# Shaping a nanobody against a DUF3263 protein

Our target is a DUF3263 domain-containing protein from Dermabacteraceae.

Target sequence: MTDAPDPTEPGEPTGLSDDARALIDLESRTFRSVGAKEKRIRDELGLTSIQYHVRLNRLLDDPAALAYAPALINRLRERRR

Starting nanobody, numbered sequentially along the chain: EVQLVESGGGLVQPGRSLTLSCAASGFTISSYLMGWYRQAPGKQRELVAAIKDGTTYYADSVKGRFTISRDNAKNSIYLQMNSLRPEDTALYYCARILYPTLDDDVVWGQGTQVTVSS

Folding the sequences together gives this model.
């Protein structure tokens, strides 16, 4: 469930936004080809491939993303070391 | 051996320009997601700009001032930094950025220092 913050509250809720969850969920899926994945990224998330991967790389350092999908995030972090 | 080597950092005055260069060896950059990160003391490393094929990305803080480019013949990427501000002071890293369906591990350069001060 997505919670909107109170307009007077300076901090956002801690945790993963719906957009970030959707991105991680898409990354967890298996695709037949690079092209098929890039098409789903555009169709489902409205993102270009570069926007998607920039956001994915940022999420790898987000503790909320790790809590949401630990196996995926840890696997991708190992490819960055 | 896969390697990224940055150059072009230095001390410059506010409002001036600087061009960073990054030469890759051990792999061909043309198909990879490449970019520049920066890290100021006490801060987290942040992505500044990225390039893959004909598309680019810029952090909001540098849009309109910085330009990333790629020269496949020289196996290099560049960062043209215009209208530099003191808050652009950081260690700048070239990187091959994770693109899971294409490849392998991230590659980092050693970093080149940019200092913007009077």
């Amino acid at each position: 469930m997505t919670d909107a913050p109170d307009p007077t509250e300076p901090g956002e809720p801690t945790g993963l936004s719906d957009d970030a969850r959707a991105l991680i969920d898409l990354e967890s899926r298996t695709f037949r080809s690079v092209g098929a994945k890039e098409k789903r990224i555009r169709d489902e998330l409205g993102l270009t491939s570069i926007q998607y991967h920039v956001r994915l790389n940022r999420l790898l350092d987000d503790p909320a993303a790790l809590a949401y999908a630990p196996a995926l995030i840890n696997r991708l972090r190992e490819r960055r070391r | 051996e896969v390697q990224l080597v940055e150059s072009g950092g230095g001390l410059v005055q506010p409002g001036r320009s600087l061009t960073l260069s990054c030469a890759a060896s051990g792999f061909t950059i043309s198909s990879y997601l490449m970019g520049w990160y920066r890290q100021a003391p006490g801060k987290q490393r942040e992505l500044v700009a990225a390039i893959k094929d004909g598309t680019t990305y810029y952090a909001d803080s540098v849009k309109g001032r910085f330009t990333i480019s790629r020269d496949n013949a020289k196996n290099s990427i560049y960062l043209q930094m215009n209208s530099l501000r003191p808050e652009d002071t950081a260690l700048y890293y070239c990187a091959r950025i994770l693109y899971p369906t294409l490849d392998d591990d991230v590659v980092w350069g050693q970093g080149t220092q940019v200092t913007v001060s009077s």

Every structure and every change in binding you will meet here comes from a computational prediction, with nothing measured at the bench.

## 1. p.Asp105Ser

Let's begin in the nanobody's third binding loop, CDR3, with p.Asp105Ser, which is predicted to be harmless. The aspartate rests against target Arg79, while the shorter serine hardly reaches it, and binder Ile97 also loses touch with target Asn57. Neither loss seems to matter much, but with nothing gained, the starting sequence remains our working design.

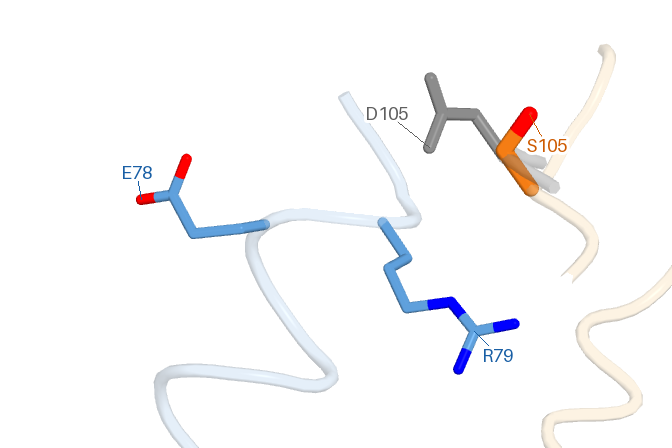
Here is p.Asp105Ser beside target Glu78 and Arg79, with the old side chain gray, the new one orange and target residues blue. Throughout, dashed lines are the polar contacts of just the one model drawn; a bond that most other predictions lack is treated as absent in the text.

## 2. p.Ile97Leu

With p.Ile97Leu, near the start of CDR3, the modelled interface improves. Both isomers lie against target Asn57, so look at the surroundings. Binder Leu47, Thr55 and Leu98 pick up target Arg58, Ile50 and Leu60, respectively, while binder Tyr99 loses its hydrogen bond to target Glu38 and binder Pro100 leaves target Leu76. Moving the side chain's branch away from the backbone may let the loop settle more comfortably. We carry Leu97 forward.

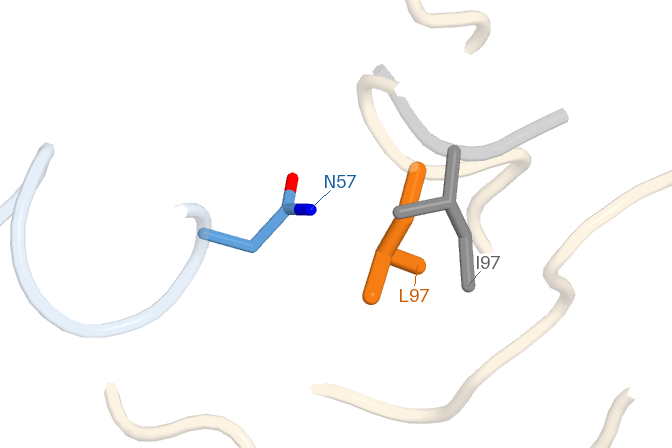
The mutation p.Ile97Leu is shown with target Asn57.

## 3. p.Asp103Ser

Farther along CDR3, p.Asp103Ser leaves predicted binding about where it was. The aspartate only grazes target Arg79, whereas the serine gains a backbone hydrogen bond with it. So a new hydrogen bond need not bring a benefit, and we keep Asp103.

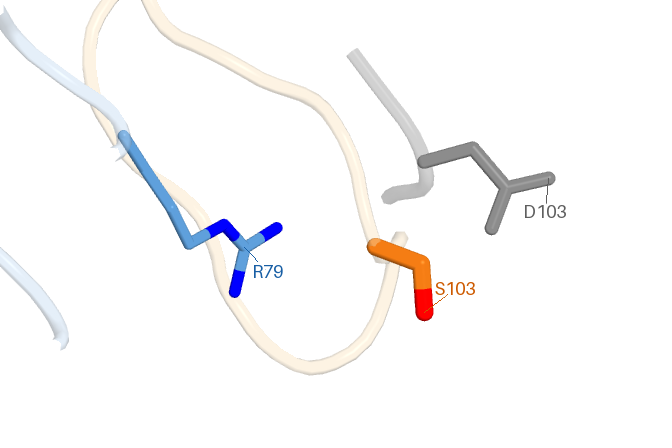
We see p.Asp103Ser next to target Arg79.

## 4. p.Tyr99Trp

Now we enlarge a CDR3 aromatic with p.Tyr99Trp, and this is predicted to diminish binding. Tyrosine hydrogen-bonds to target Ser49 and leans on His53. Tryptophan covers target Ser49, Ile50 and His53 without that bond, and binder Pro100 trades target Leu56 for His53. In this setting, the broader ring may not repay the lost bond and the disturbance next door. The working design stands.

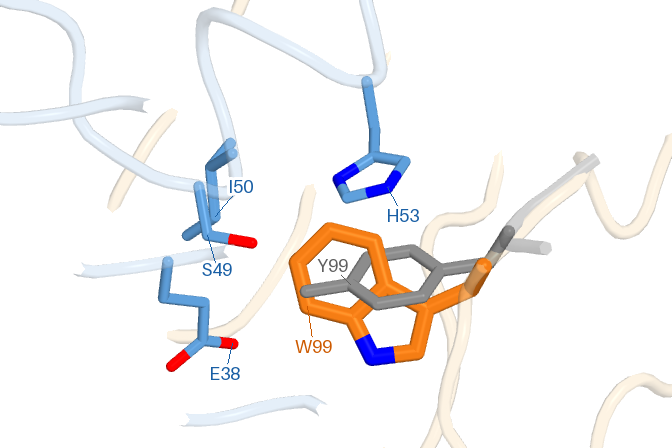
Target Glu38, Ser49, Ile50 and His53 surround p.Tyr99Trp.

## 5. p.Thr55Ser/p.Leu97Tyr/p.Leu98Phe

The combination p.Thr55Ser/p.Leu97Tyr/p.Leu98Phe, spanning CDR2 and CDR3, is far less likely to bind, by the model. In the working design, Thr55 touches target Ile50, Leu97 meets target Asn57, and Leu98 nestles among target Leu60, Leu76 and Arg79, with a backbone hydrogen bond to Asn57. The variant cannot be placed reliably at all. The aromatic rings may crowd the space the leucines occupy, though we cannot blame any one mutation.

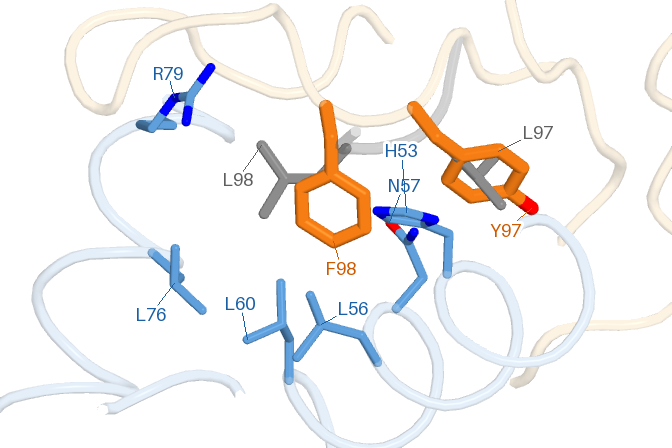
The variant is overlaid on the earlier pose, showing p.Leu97Tyr/p.Leu98Phe near target Asn57, Leu60, Leu76 and Arg79.

## 6. p.Leu98Asn

What about changing that second CDR3 leucine alone? The mutation p.Leu98Asn is predicted to be very harmful. Asparagine gives up leucine's packing and backbone bond, merely brushing target His53 and Arg79. The whole nanobody shifts: its Lys52 finds a salt bridge with target Glu38, and its Leu97 moves from target Asn57 to His53. Since asparagine is close to leucine in size but polar, we can infer that this patch favors a hydrophobic partner. Leu98 stays.

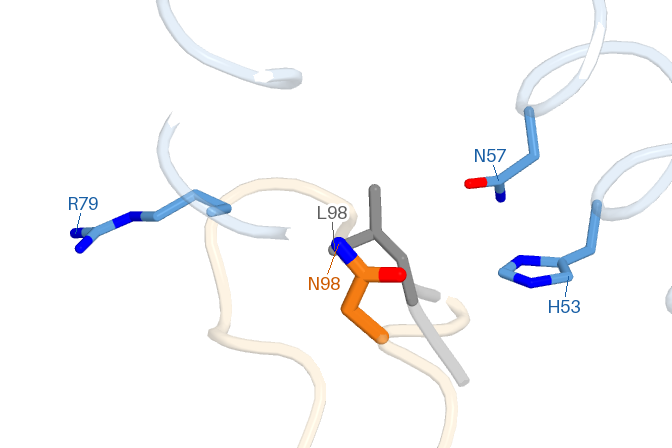
With the old binder overlaid on the new pose, p.Leu98Asn appears beside target His53, Asn57 and Arg79.

## 7. p.Lys52Met/p.Leu98Gln/p.Pro100Glu

Next comes p.Lys52Met/p.Leu98Gln/p.Pro100Glu, in CDR2 and CDR3, which is predicted to diminish binding sharply. Beforehand, binder Lys52 sits against target Ile50, binder Pro100 against target Leu56, and binder Leu98 in its hydrophobic patch. Afterward, there is no trustworthy arrangement to inspect. Another polar residue at position 98 is a plausible cause, although the other mutations could contribute. We keep none of them.

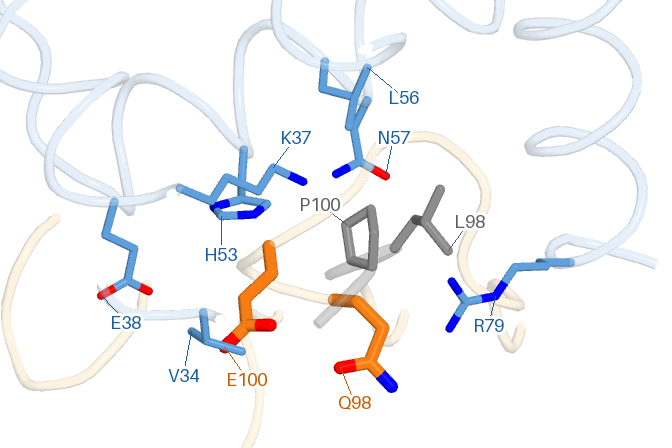
The variant, placed on the earlier pose, shows p.Leu98Gln/p.Pro100Glu near target Glu38, His53, Leu56, Asn57 and Arg79.

## 8. p.Pro100His/p.Leu102Trp/p.Val106Gln

Remodelling CDR3 with p.Pro100His/p.Leu102Trp/p.Val106Gln makes little difference to predicted binding. Yet plenty moves. Histidine exchanges proline's contact with target Leu56 for Val34, Glu38 and His53, and hydrogen-bonds to Glu38 and Ser49. Tryptophan reaches target Ser33 and Val34, where leucine has no consistent partner. Glutamine preserves valine's main-chain bond with target Arg79 and adds a hydrogen bond to Arg80, while binder Leu98 slips off target Leu60. The cost of taking polar groups out of water may offset the gains. Our working design is unchanged.

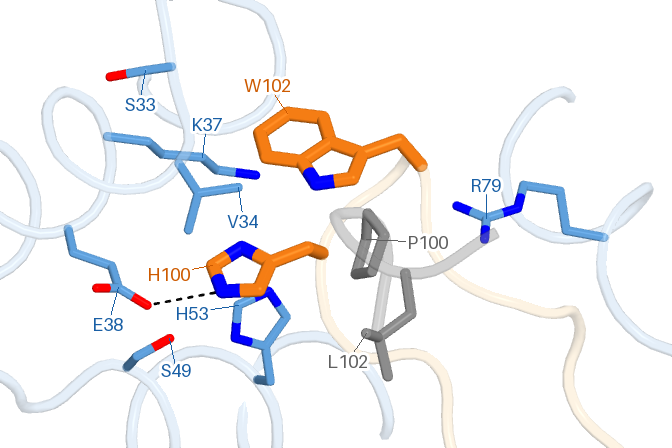
This view shows p.Pro100His/p.Leu102Trp with target Ser33, Val34, Glu38, Ser49 and His53.

## 9. p.Lys52Tyr

Over in CDR2, we try p.Lys52Tyr, and the modelled interface deteriorates. Both side chains touch target Ile50. Binder Leu98 loses target Leu60, but we have just seen that happen without a net penalty. A rigid ring may fit less easily than flexible lysine, though the contacts offer no clear explanation.

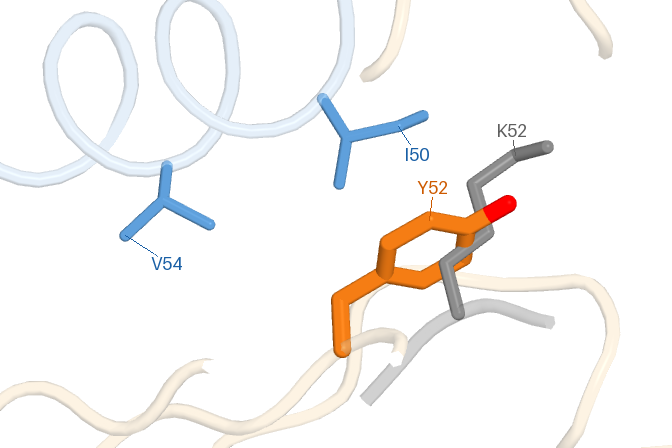
Target Ile50 and Val54 are drawn beside p.Lys52Tyr.

## 10. p.Lys52Leu

At the same position, p.Lys52Leu is predicted to be harmless. Leucine keeps the contact with target Ile50 and adds Ser49, while binder Tyr99 loses its hydrogen bond to that serine. The positive charge therefore looks dispensable here. Without an advantage, though, we stay with lysine.

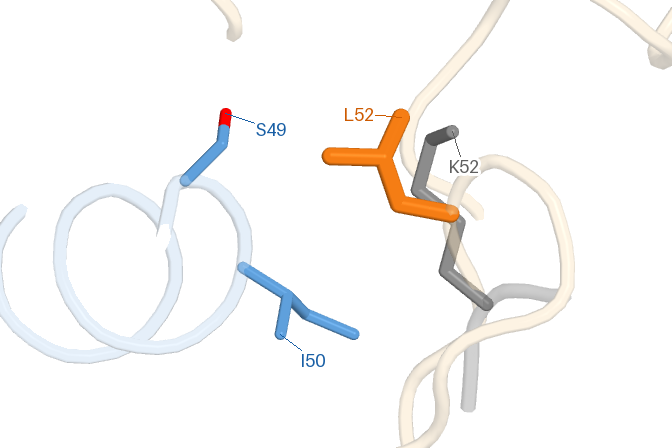
Here p.Lys52Leu appears with target Ser49 and Ile50.

## 11. p.Leu33Trp/p.Tyr57Asp/p.Leu102Val

With a mutation in each binding loop, p.Leu33Trp/p.Tyr57Asp/p.Leu102Val, the model finds the nanobody much less likely to bind. In the working design, Leu33 fits against target Ile50 and His53, Tyr57 touches target Val54 and hydrogen-bonds to Arg58, and Leu102 has no lasting contact. The variant yields no dependable binding geometry. Bulky tryptophan might obstruct the approach to the target helix, but this design cannot separate the mutations, and we set it aside.

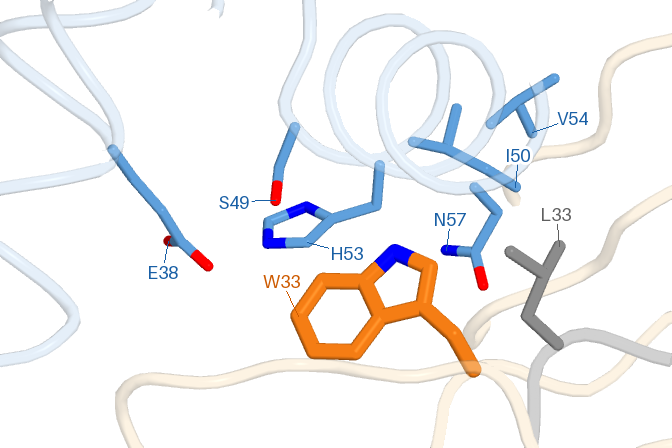
The mutation p.Leu33Trp is shown near target Ile50, His53, Val54 and Asn57.

## 12. p.Leu33Ile

On its own, the CDR1 mutation p.Leu33Ile is predicted to be harmful. Isoleucine touches target Ile50 and His53 just as leucine does, and binder Leu98 again parts from target Leu60. Those contacts do not settle the cause, but side-chain shape may matter against this helix. We retain Leu33.

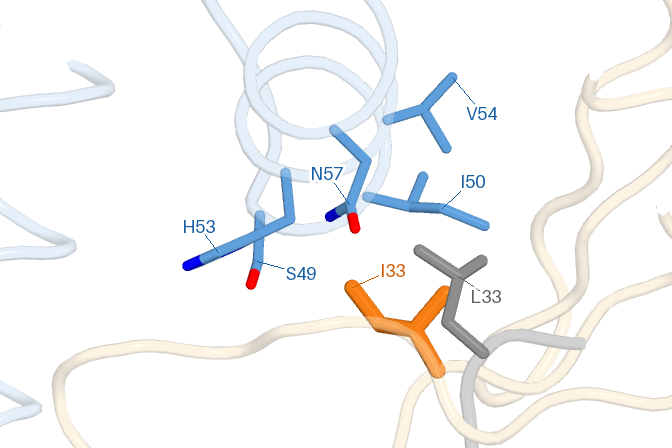
We see p.Leu33Ile among target Ser49, Ile50, His53, Val54 and Asn57.

## 13. p.Thr55Ser

Removing a methyl group from CDR2 with p.Thr55Ser leaves the nanobody about as likely to bind, by the model. Serine still reaches target Ile50, so the methyl seems unnecessary. Elsewhere, binder Tyr99 regains its hydrogen bond to target Glu38, and binder Leu98 loses target Leu60. The working design keeps threonine.

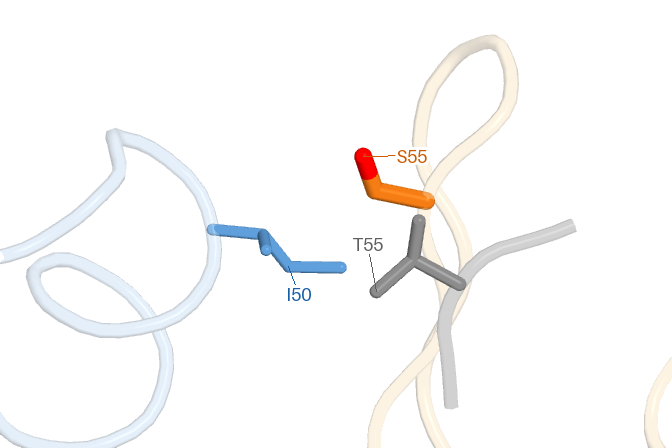
Target Ile50 is shown alongside p.Thr55Ser.

## 14. p.Leu97Trp

Back in CDR3, p.Leu97Trp is predicted to diminish binding. Tryptophan leaves target Asn57 to spread across His53, Leu60 and Arg80, hydrogen-bonding to the histidine, and binder Lys52 gains a salt bridge with target Glu38. But notice the price: binder Leu98 loses its backbone bond to target Asn57 and its contact with Leu60, and binder Leu47 leaves target Arg58. The large ring may displace interactions more useful than those it creates, so Leu97 stays.

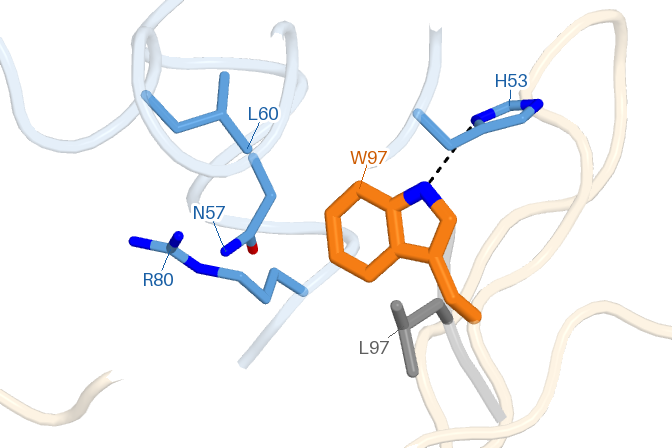
The old binder is superimposed on the new pose to show p.Leu97Trp with target His53, Asn57, Leu60 and Arg80.

## 15. p.Asp104Gly

Now we remove a CDR3 side chain altogether with p.Asp104Gly, which is predicted to boost binding. Aspartate scarcely meets target Arg79, whereas glycine makes a backbone hydrogen bond with it. Binder Tyr99 also recovers its bond to target Glu38, while binder Leu98 loses target Leu60. Similar changes bring no benefit in designs 3 and 13, so glycine's backbone freedom may be what counts. Gly104 joins the working design.

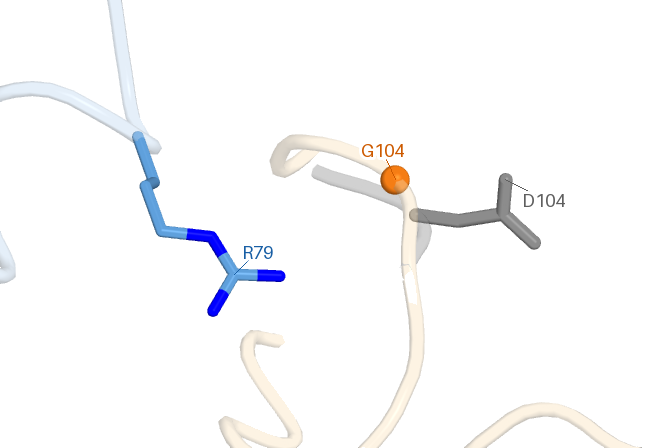
This close-up shows p.Asp104Gly and target Arg79.

## 16. p.Thr55Ser/p.Tyr57Asp/p.Tyr99Trp

We combine familiar CDR2 and CDR3 mutations in p.Thr55Ser/p.Tyr57Asp/p.Tyr99Trp, and the modelled interface improves greatly. Serine stays against target Ile50. Aspartate keeps target Val54 and replaces tyrosine's hydrogen bond to Arg58 with a salt bridge, while binder Leu47 gains a backbone bond to that arginine. Tryptophan lies over target Ser49 and His53, giving up tyrosine's hydrogen bonds to Glu38 and Ser49.

The charge pairing is a tempting explanation, but Asp57 has not been tested alone. And recall that, individually in an earlier background, Ser55 is predicted to be harmless and Trp99 harmful. Their effects may depend on their neighbors, and we carry the whole set forward.

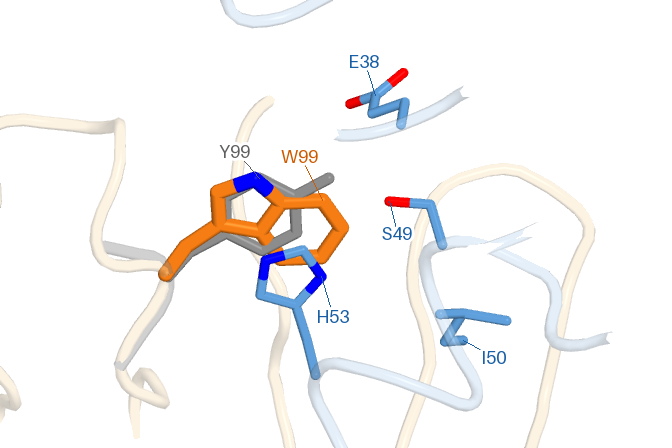
From this combination, p.Tyr99Trp is drawn with target Glu38, Ser49, Ile50 and His53.

## 17. p.Ala59Trp/p.Gly104Glu/p.Val106Asp

Another set in CDR2 and CDR3, p.Ala59Trp/p.Gly104Glu/p.Val106Asp, is predicted to be strongly harmful. Tryptophan settles against target Arg58, which alanine hardly reaches, and aspartate forms a salt bridge with target Arg80. However, binder positions 104 and 106 both lose their backbone bonds to target Arg79, and binder Pro100 leaves target Glu27. Complementary charge apparently cannot make up for a disrupted loop fit, though no mutation is isolated here. We keep the working design.

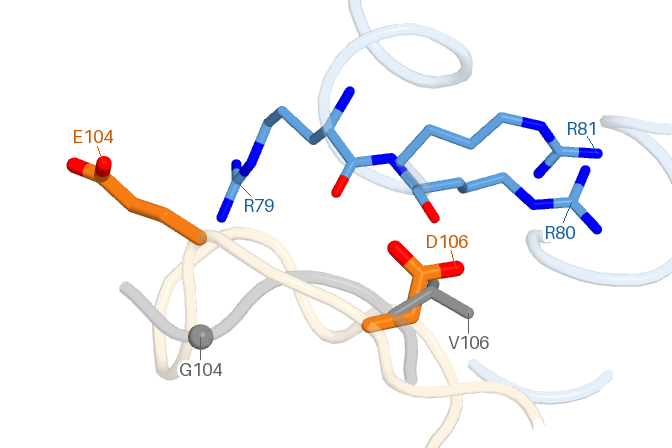
Target Arg79, Arg80 and Arg81 accompany p.Gly104Glu/p.Val106Asp.

## 18. p.Ser55Thr/p.Leu97Ile/p.Trp99Tyr

Restoring starting residues in CDR2 and CDR3 with p.Ser55Thr/p.Leu97Ile/p.Trp99Tyr makes binding far less likely, by the model. Locally, little seems amiss: threonine touches target Ile50, isoleucine touches Asn57, and tyrosine rests on His53 and hydrogen-bonds to Ser49. Farther along the loop, though, binder Gly104 loses its backbone bond to target Arg79, and binder Asp105 loses its packing and salt bridge there. The replaced residues may together help position CDR3, and Asp57 does not preserve the predicted gain without them. We decline the reversions.

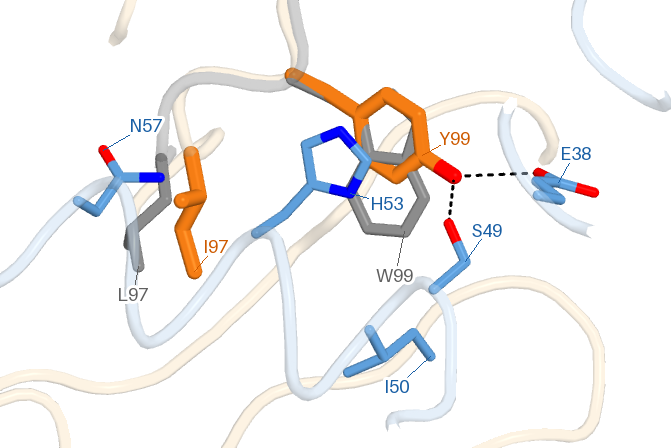
Here p.Leu97Ile/p.Trp99Tyr appears with target Glu38, Ser49, Ile50, His53 and Asn57.

## What the predictions favor

Our best design overall is design 16, carrying p.Thr55Ser/p.Tyr57Asp/p.Ile97Leu/p.Tyr99Trp/p.Asp104Gly. By the model, it is far more likely to bind than the starting nanobody, and its interface is predicted with confidence.

Final sequence: EVQLVESGGGLVQPGRSLTLSCAASGFTISSYLMGWYRQAPGKQRELVAAIKDGSTDYADSVKGRFTISRDNAKNSIYLQMNSLRPEDTALYYCARLLWPTLDGDVVWGQGTQVTVSS

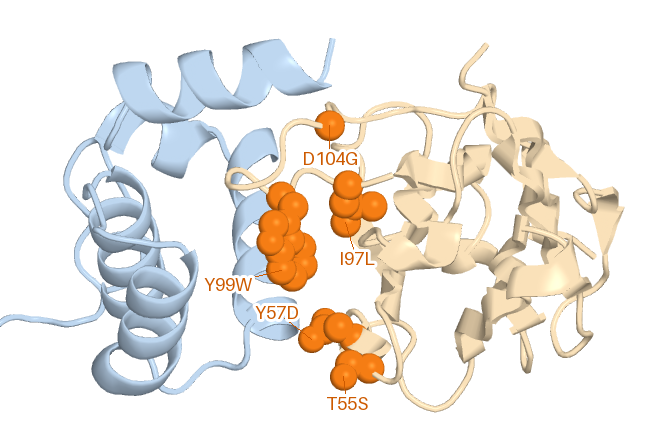
The whole final complex shows the target in pale blue and the binder in pale orange, with side chains that differ from the start as orange spheres.

So what does this target want? Along the target helix from Ser49 to Arg58, the predictions favor well-fitted hydrophobic side chains: binder Leu33 against target Ile50, His53 and Val54, binder Leu47 against target Val54 and Arg58, and binder Leu97 against target Asn57. They also favor, as a group, the binder's small Ser55, its acidic Asp57 facing target Arg58, and its aromatic Trp99 over target Ser49 and His53.

Binder Leu98 looks like an anchor, linking target Asn57 to Leu76 and Arg79. Around target Arg79, the model favors a loop that offers its backbone, with flexible Gly104 bonding alongside Pro100, Leu102 and Val106. Salt bridges from binder Asp105 to target Arg79 and from binder Arg45 to target Asp61 round out the interface, though their value is not established.

The predictions argue against a polar residue at binder position 98, against large rings at 52 and 97, and against isoleucine in place of leucine at 33 or 97. They also disfavor combinations that buy new side-chain contacts at the expense of the backbone bonds to target Asn57 and Arg79.